Reshaping a nanobody against a bacterial IraD/Gp25-like protein

The starting design was a 113-residue nanobody that sat against a bacterial IraD/Gp25-like domain-containing protein, using all three CDRs and part of its framework. Every structure here was computed, and every outcome reflects a predicted interface rather than a measured affinity.

The target sequence, possibly one domain of a larger protein, was: MDSARVYGRGMAFPPRVGADGRIAWSEGEPNVREAIRIVLSTEPGERLRLPAFGAGLRRFLFEPNTLATHTLIRQTIAEALKRWEPRIQVEAVEVQVDEADAESALATITYRLVATQVQERVSLRVGVSA

The starting nanobody was: DVQLQASGGGSVQAGGSLRLSCVASQNIFMLLGMGWYRQVPGSQRERVALIGFDRTKYAGSVEGRFTISRDNAKNSIYLQMNNLKPEDSAVYYCRAIFFSVYWGQGTQVTVSS

Structure prediction before any mutation:
Amino acid sequence: MDSARVYGRGMAFPPRVGADGRIAWSEGEPNVREAIRIVLSTEPGERLRLPAFGAGLRRFLFEPNTLATHTLIRQTIAEALKRWEPRIQVEAVEVQVDEADAESALATITYRLVATQVQERVSLRVGVSA
Amino acid sequence: DVQLQASGGGSVQAGGSLRLSCVASQNIFMLLGMGWYRQVPGSQRERVALIGFDRTKYAGSVEGRFTISRDNAKNSIYLQMNNLKPEDSAVYYCRAIFFSVYWGQGTQVTVSS
Repeated sequence: MDSARVYGRGMAFPPRVGADGRIAWSEGEPNVREAIRIVLSTEPGERLRLPAFGAGLRRFLFEPNTLATHTLIRQTIAEALKRWEPRIQVEAVEVQVDEADAESALATITYRLVATQVQERVSLRVGVSA
Repeated sequence: DVQLQASGGGSVQAGGSLRLSCVASQNIFMLLGMGWYRQVPGSQRERVALIGFDRTKYAGSVEGRFTISRDNAKNSIYLQMNNLKPEDSAVYYCRAIFFSVYWGQGTQVTVSS
């Protein structure tokens, strides 16, 4: 049974930077899905010891829910995961209007675990303006 | 999962003020967006105010009268509602985005003439 590696109540442990300046996920690190969520919910500058870390998705809250915005969201997600989550290879990021909520865009990420070659999917909503 | 608890509703006369509060179960730094919405029975829920990292946005009908704010230490957002009008009467909801869209329970605001 995985003891609650929830990194305190409701918050994952901050990632560490290795000697090469890359993210090092040490013992007690979140599973891949949780790490993806941490990367995508973090704004650069938010972490004092690693100011480049994060994706910066909160900036889209004030952008229109258009194809141009979706392209930027897609690029932002792919670049952040490529930089900050080395245990995966991102295979696709699809972004579309969330039909249930005009003020969000639905991003679906298809990725492959490098170690096992298993394909996985995760979705998240990104806040936008209608 | 994110749990949101809204409070602070009530009855007030026109011209009065109310302050709504919404407490989130997650650190609000991790949320991708928060805001206040309202709904009158028989109508669609409408956006009242949004708060992002460093910006706010308001519905035109409330701009200048309502102020959204947050307190990161308390994991809370607020809606200060001044100069209330009968047309502001509604159930008010807070909304958060954190991989899914989450809604709080509503808090009733009633403004009498």

Numbering runs sequentially along each chain and follows no antibody scheme. In CDR1, the binder's Phe29 and Leu31 made backbone hydrogen bonds with target Arg58, while Arg55 and Lys57 of CDR2 lay against target Phe62. Framework residues Tyr37 and Arg47 held target Glu103. From CDR3, Arg95 formed a salt bridge with target Asp101, Ile97 leaned on target Arg125, and Phe99 rested between the target's helical Arg37 and its strand residue Leu124. Each mutant was compared with the parent sequence, meaning the best design up to that point.

The first mutant, Leu50→Ile in CDR2, scored level with the parent sequence. Leucine had only grazed target Leu61, whereas isoleucine settled against both Leu61 and Phe62. The closer fit between similar hydrophobic side chains brought no predicted gain, and Leu50 stayed.

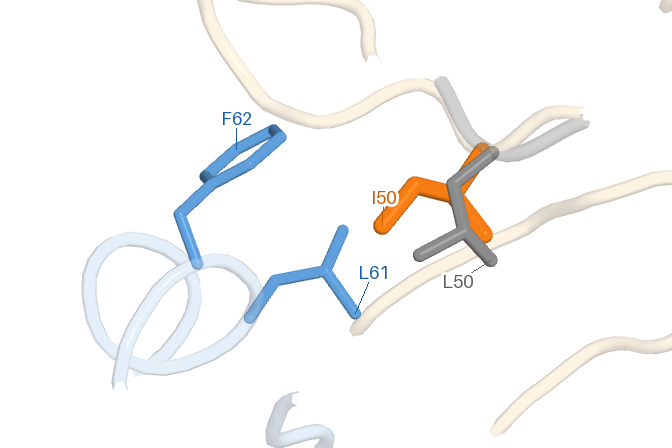
Leu50→Ile beside target Leu61 and Phe62, with the old side chain in gray, the new one in orange and target residues in blue. In every panel, a dashed line is a polar contact in that particular model; a bond that most other predictions lack is treated as absent in the text.

With Arg55→Pro, also in CDR2, predicted affinity was lower. Arginine had lain against target Phe62, and the mutant could not be placed reliably on the target. Proline lacks arginine's reach and restricts the backbone, either of which may have mattered. Arg55 was kept.

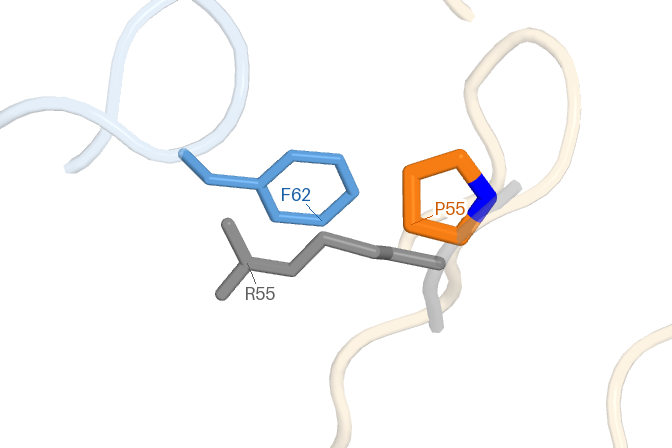
Arg55→Pro near target Phe62.

Phe99→Leu in CDR3 sent computed binding sharply up. Leucine kept phenylalanine's contacts with target Arg37 and Leu124, added Ser41, and made a backbone-to-backbone hydrogen bond with Arg125. Elsewhere, the binder's Leu32, Leu50 and Phe98 closed onto target Arg58, Phe62 and Ser41, respectively. A smaller hydrophobic side chain probably let the loop seat better between helix and strand, drawing the rest of the nanobody in. This mutant became the parent sequence.

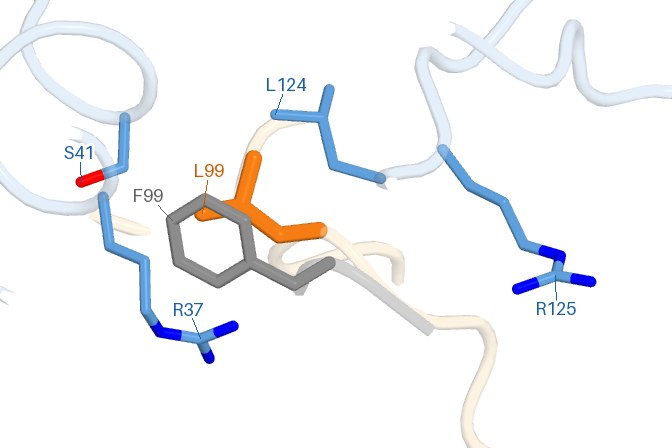
Phe99→Leu among target Arg37, Ser41, Leu124 and Arg125.

Ile97→Asp, in the same loop, scored far below that new parent. Isoleucine had run along target Arg125, Val126 and Gly127, and with aspartate no dependable complex emerged. In this setting, trading that packing for a charge that is costly to shield from water may have been too expensive. The swap was not retained.

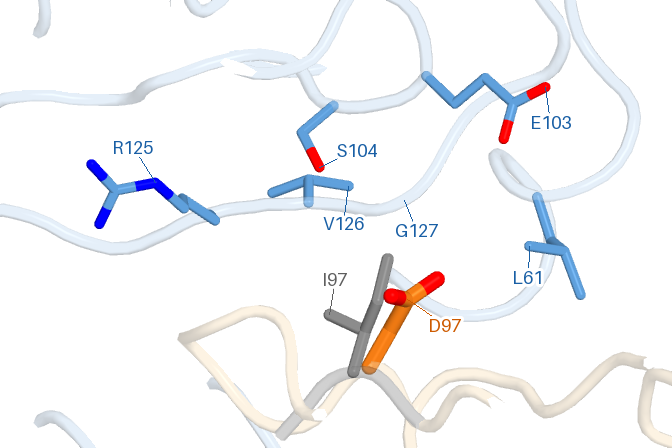
Ile97→Asp near target Leu61, Arg125, Val126 and Gly127.

The next mutant combined Arg55→Phe, Arg95→Asn and Leu99→Gln, and the modelled interface deteriorated badly. The original residues had supplied packing on target Phe62, the salt bridge to Asp101 and the hydrophobic contact with Leu124. The mutant had no trustworthy placement, and with three sites altered together the loss could not be assigned to any one. All three swaps were dropped.

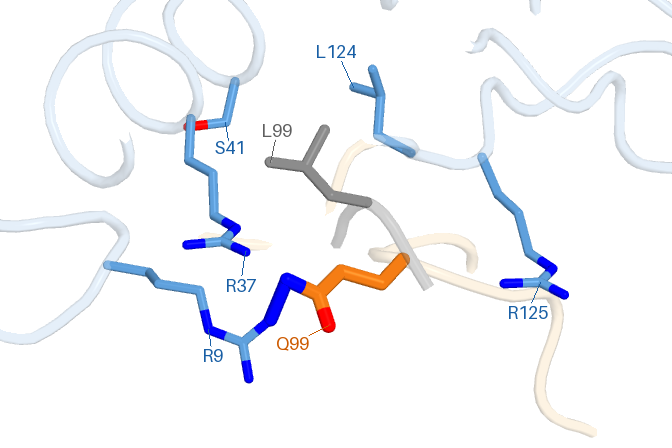
Leu99→Gln, one of the three swaps, with target Arg37, Ser41, Leu124 and Arg125.

For Leu99→Trp, the predicted effect was negative. Tryptophan preserved the backbone bond to target Arg125 and the contacts with Arg37 and Leu124, and spread onto Ile36, Val122 and Ser123, but gave up Ser41. The binder's Phe53 picked up target Glu43 and Glu46, while its Leu32 lost its packing against Arg58. The large ring seemed to shift how the nanobody sat, so broader contact did not mean better fit. Leucine remained.

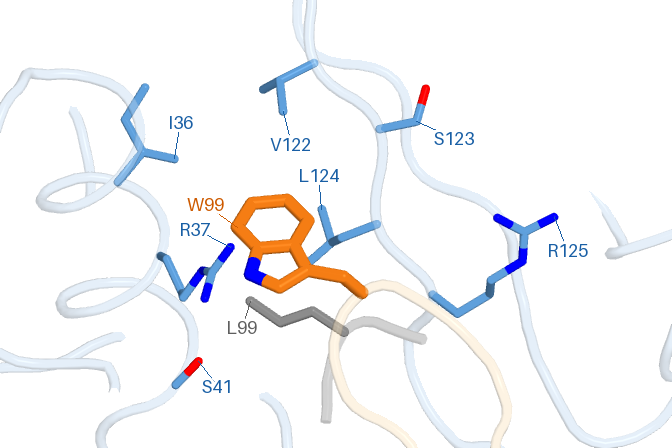
Leu99→Trp with target Ile36, Arg37, Ser41 and the stretch from Val122 to Arg125.

Computed binding went down steeply with Gly52→Thr in CDR2. Glycine had sat just within reach of target Leu61 and Phe62, and the threonine mutant gave no convincing complex. There was probably too little room for a branched side chain so near that helix, and the parent sequence stood.

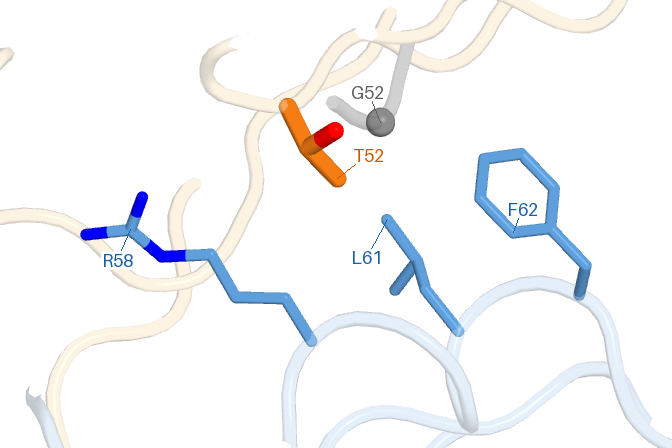
Gly52→Thr facing target Arg58, Leu61 and Phe62.

Gly33→Lys in CDR1 likewise left predicted affinity much lower. This glycine had only brushed target Leu61, and the mutant's position on the target was uncertain. A long, charged side chain would plausibly be hard to fit beside that hydrophobic residue. Gly33 was retained.

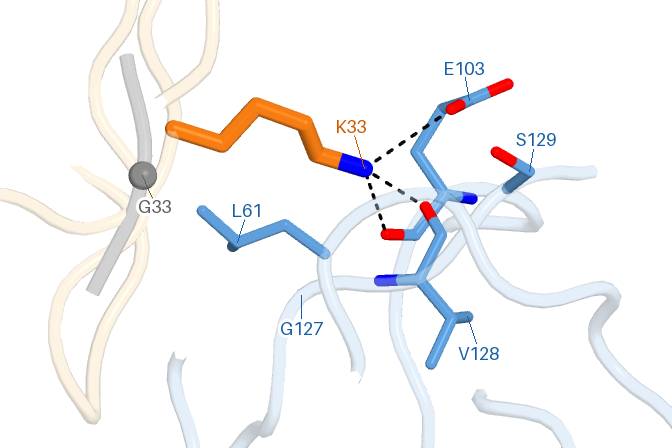
Gly33→Lys with target Leu61, Glu103, Gly127, Val128 and Ser129.

Val101→Thr in the binder's CDR3 had a strongly negative predicted effect. Valine had rested on the target's Asp101, and the mutant could not be docked with confidence. Threonine is nearly the same shape, with a hydroxyl replacing a methyl, so the contacts did not explain a loss this large. Valine stayed.

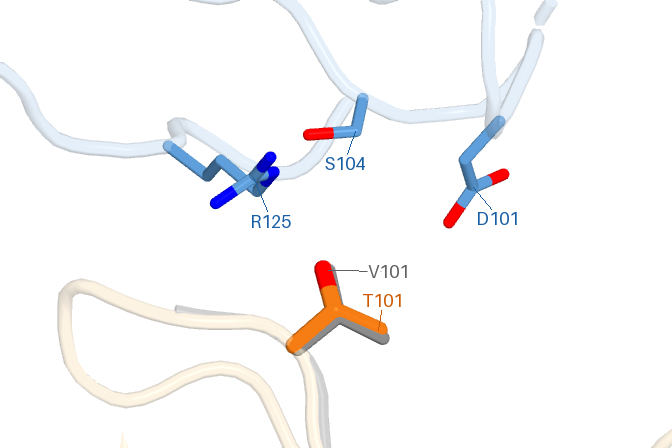
The binder's Val101→Thr near target Asp101, Ser104 and Arg125.

When Gly52→Ala, Phe53→Gly and Phe98→Leu were made together, the modelled interface improved greatly. Ala52 fitted against target Arg58 and Phe62, where glycine had made only marginal contact with the helix. Position 53 skimmed Arg58 both before and after, Leu98 touched target Ser41 more lightly than phenylalanine had, and the binder's Leu99 now also reached target Leu40. A methyl group may have filled a space too tight for threonine, while shedding two aromatic rings may have eased seating, but no swap was tested alone. All three entered the parent sequence.

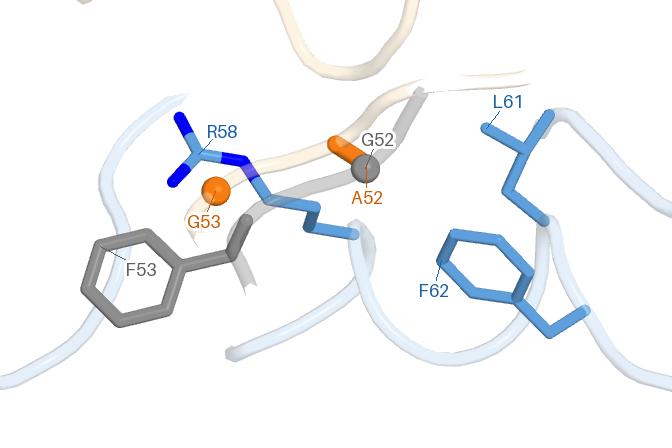
Gly52→Ala and Phe53→Gly beside target Arg58, Leu61 and Phe62.

Ile97→Asp was then tried on this new background, and predicted affinity was higher. Here isoleucine had been packing only against target Val126, and aspartate made just glancing contact with Leu61 and Gly127. The binder's Arg95 gained a hydrogen bond to target Ser104 and Leu98 moved onto Ser41, although Arg47 lost its salt bridge with Glu103. The three intervening swaps had apparently made isoleucine's packing dispensable, so a swap that had been very costly now helped, perhaps through its neighbours. Asp97 was carried forward.

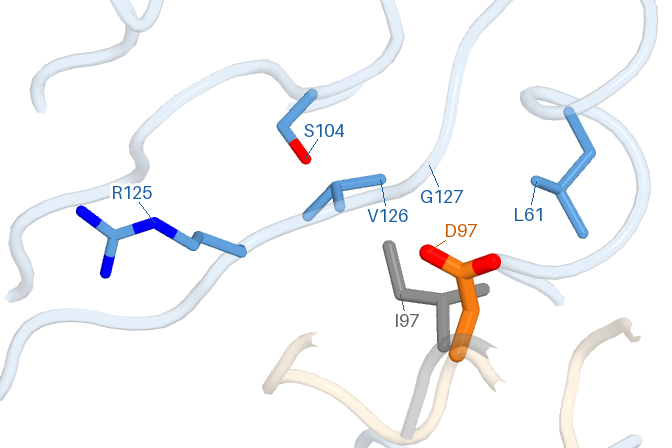
Ile97→Asp with target Leu61, Ser104, Arg125, Val126 and Gly127.

Leu99→Asn scored far below the updated parent sequence. Leucine had been nestled among target Arg37, Leu40, Ser41 and Leu124, and asparagine yielded no reliable binding mode. The two are similar in size, which suggested that the site needed hydrophobic character as well as modest bulk. The swap was discarded.

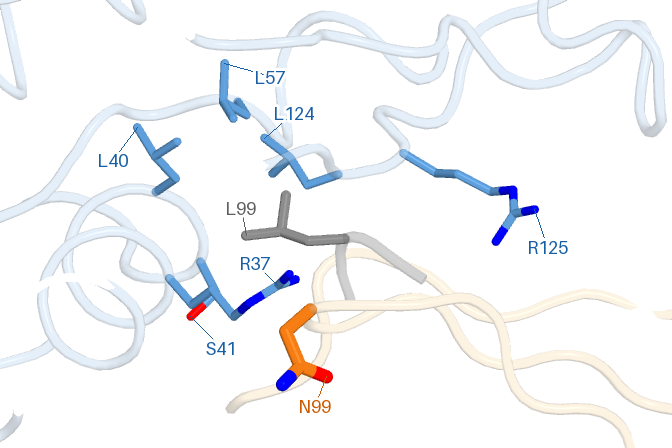
Leu99→Asn among target Arg37, Leu40, Ser41, Leu57, Leu124 and Arg125.

Leu31→Pro in CDR1 left computed binding essentially unchanged. The backbone hydrogen bond to target Arg58 survived, consistent with a contact that did not depend on the side chain. The binder's Met30, Asp97 and Val101 gained packing with target Glu46, Leu61 and Arg125, respectively, but Tyr37 lost its hydrogen bond to Glu103 and Leu98 eased off Ser41. These shifts seemed to cancel, and the parent sequence kept Leu31.

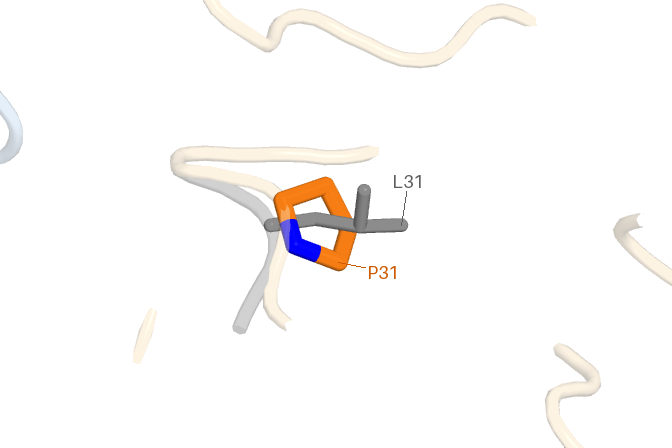
Leu31→Pro, with no target residue close enough to be drawn.

With Gly33→Trp, Ala52→Leu and Leu99→Trp combined, predicted affinity was far lower. The original residues had lain near target Leu61, against Arg58 and Phe62, and between Leu40 and Leu124, respectively. No credible complex was obtained. Crowding was a likely cause, since larger residues had already fared poorly at each position, though the individual shares were unknown. None of the swaps was kept.

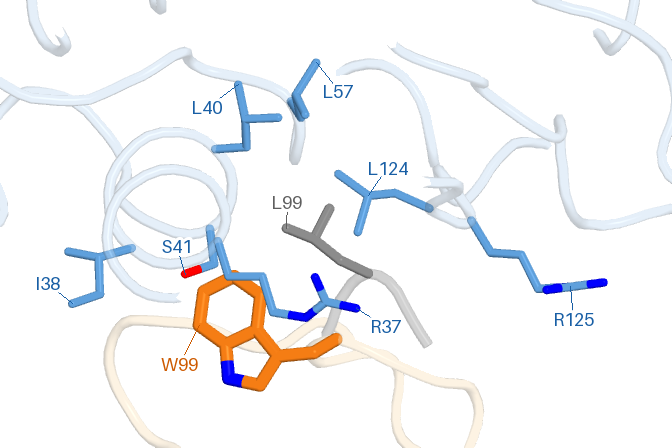
Leu99→Trp from this mutant, laid onto the earlier design's pose, with target Arg37, Leu40, Ser41, Leu124 and Arg125.

Arg95→Asn, this time alone, made the modelled interface deteriorate severely. Arginine had formed a salt bridge with target Asp101 and hydrogen bonds to Ser104 and the Glu103 backbone, and without it the nanobody had no well-defined placement. Short, neutral asparagine could presumably neither reach that acidic loop nor complement its charge. Arg95 stayed.

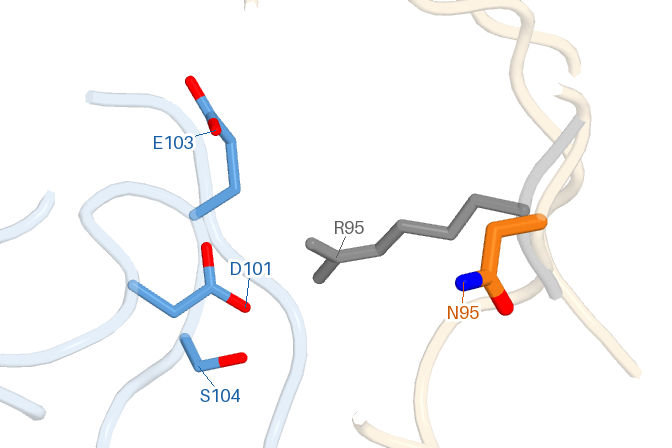
Arg95→Asn, laid onto the earlier design's pose, with target Asp101, Glu103 and Ser104.

The best design overall therefore carried Gly52→Ala, Phe53→Gly, Ile97→Asp, Phe98→Leu and Phe99→Leu. It scored far above the starting nanobody, and its interface was predicted with confidence.

Its sequence was: DVQLQASGGGSVQAGGSLRLSCVASQNIFMLLGMGWYRQVPGSQRERVALIAGDRTKYAGSVEGRFTISRDNAKNSIYLQMNNLKPEDSAVYYCRADLLSVYWGQGTQVTVSS

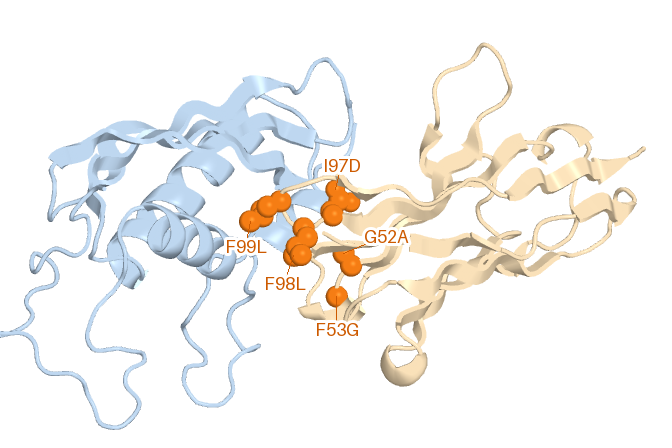
The whole final complex, with the target in pale blue, the binder in pale orange and the side chains that differ from the start as orange spheres.

For this target, the predictions favored a medium-sized hydrophobic residue at binder position 99, with leucine fitting among target Arg37, Leu40, Ser41 and Leu124 and bonding through its backbone to Arg125. They favored a long, positive side chain at binder position 95 for the acidic loop around target Asp101 and Glu103, with the binder's Tyr37 and Arg47 alongside. The target helix bearing Arg58, Leu61 and Phe62 was best met by CDR1 backbone hydrogen bonds, packing from Leu32, Leu50, Arg55 and Lys57, and very small residues at positions 33 and 52.

On the binder, the predictions argued against aromatic or polar residues at 99, bulk at 33 or 52, proline at 55, asparagine at 95 and threonine at 101. Aspartate at 97 was favored only once Ala52, Gly53 and Leu98 were in place, so that position has to be judged together with its surroundings.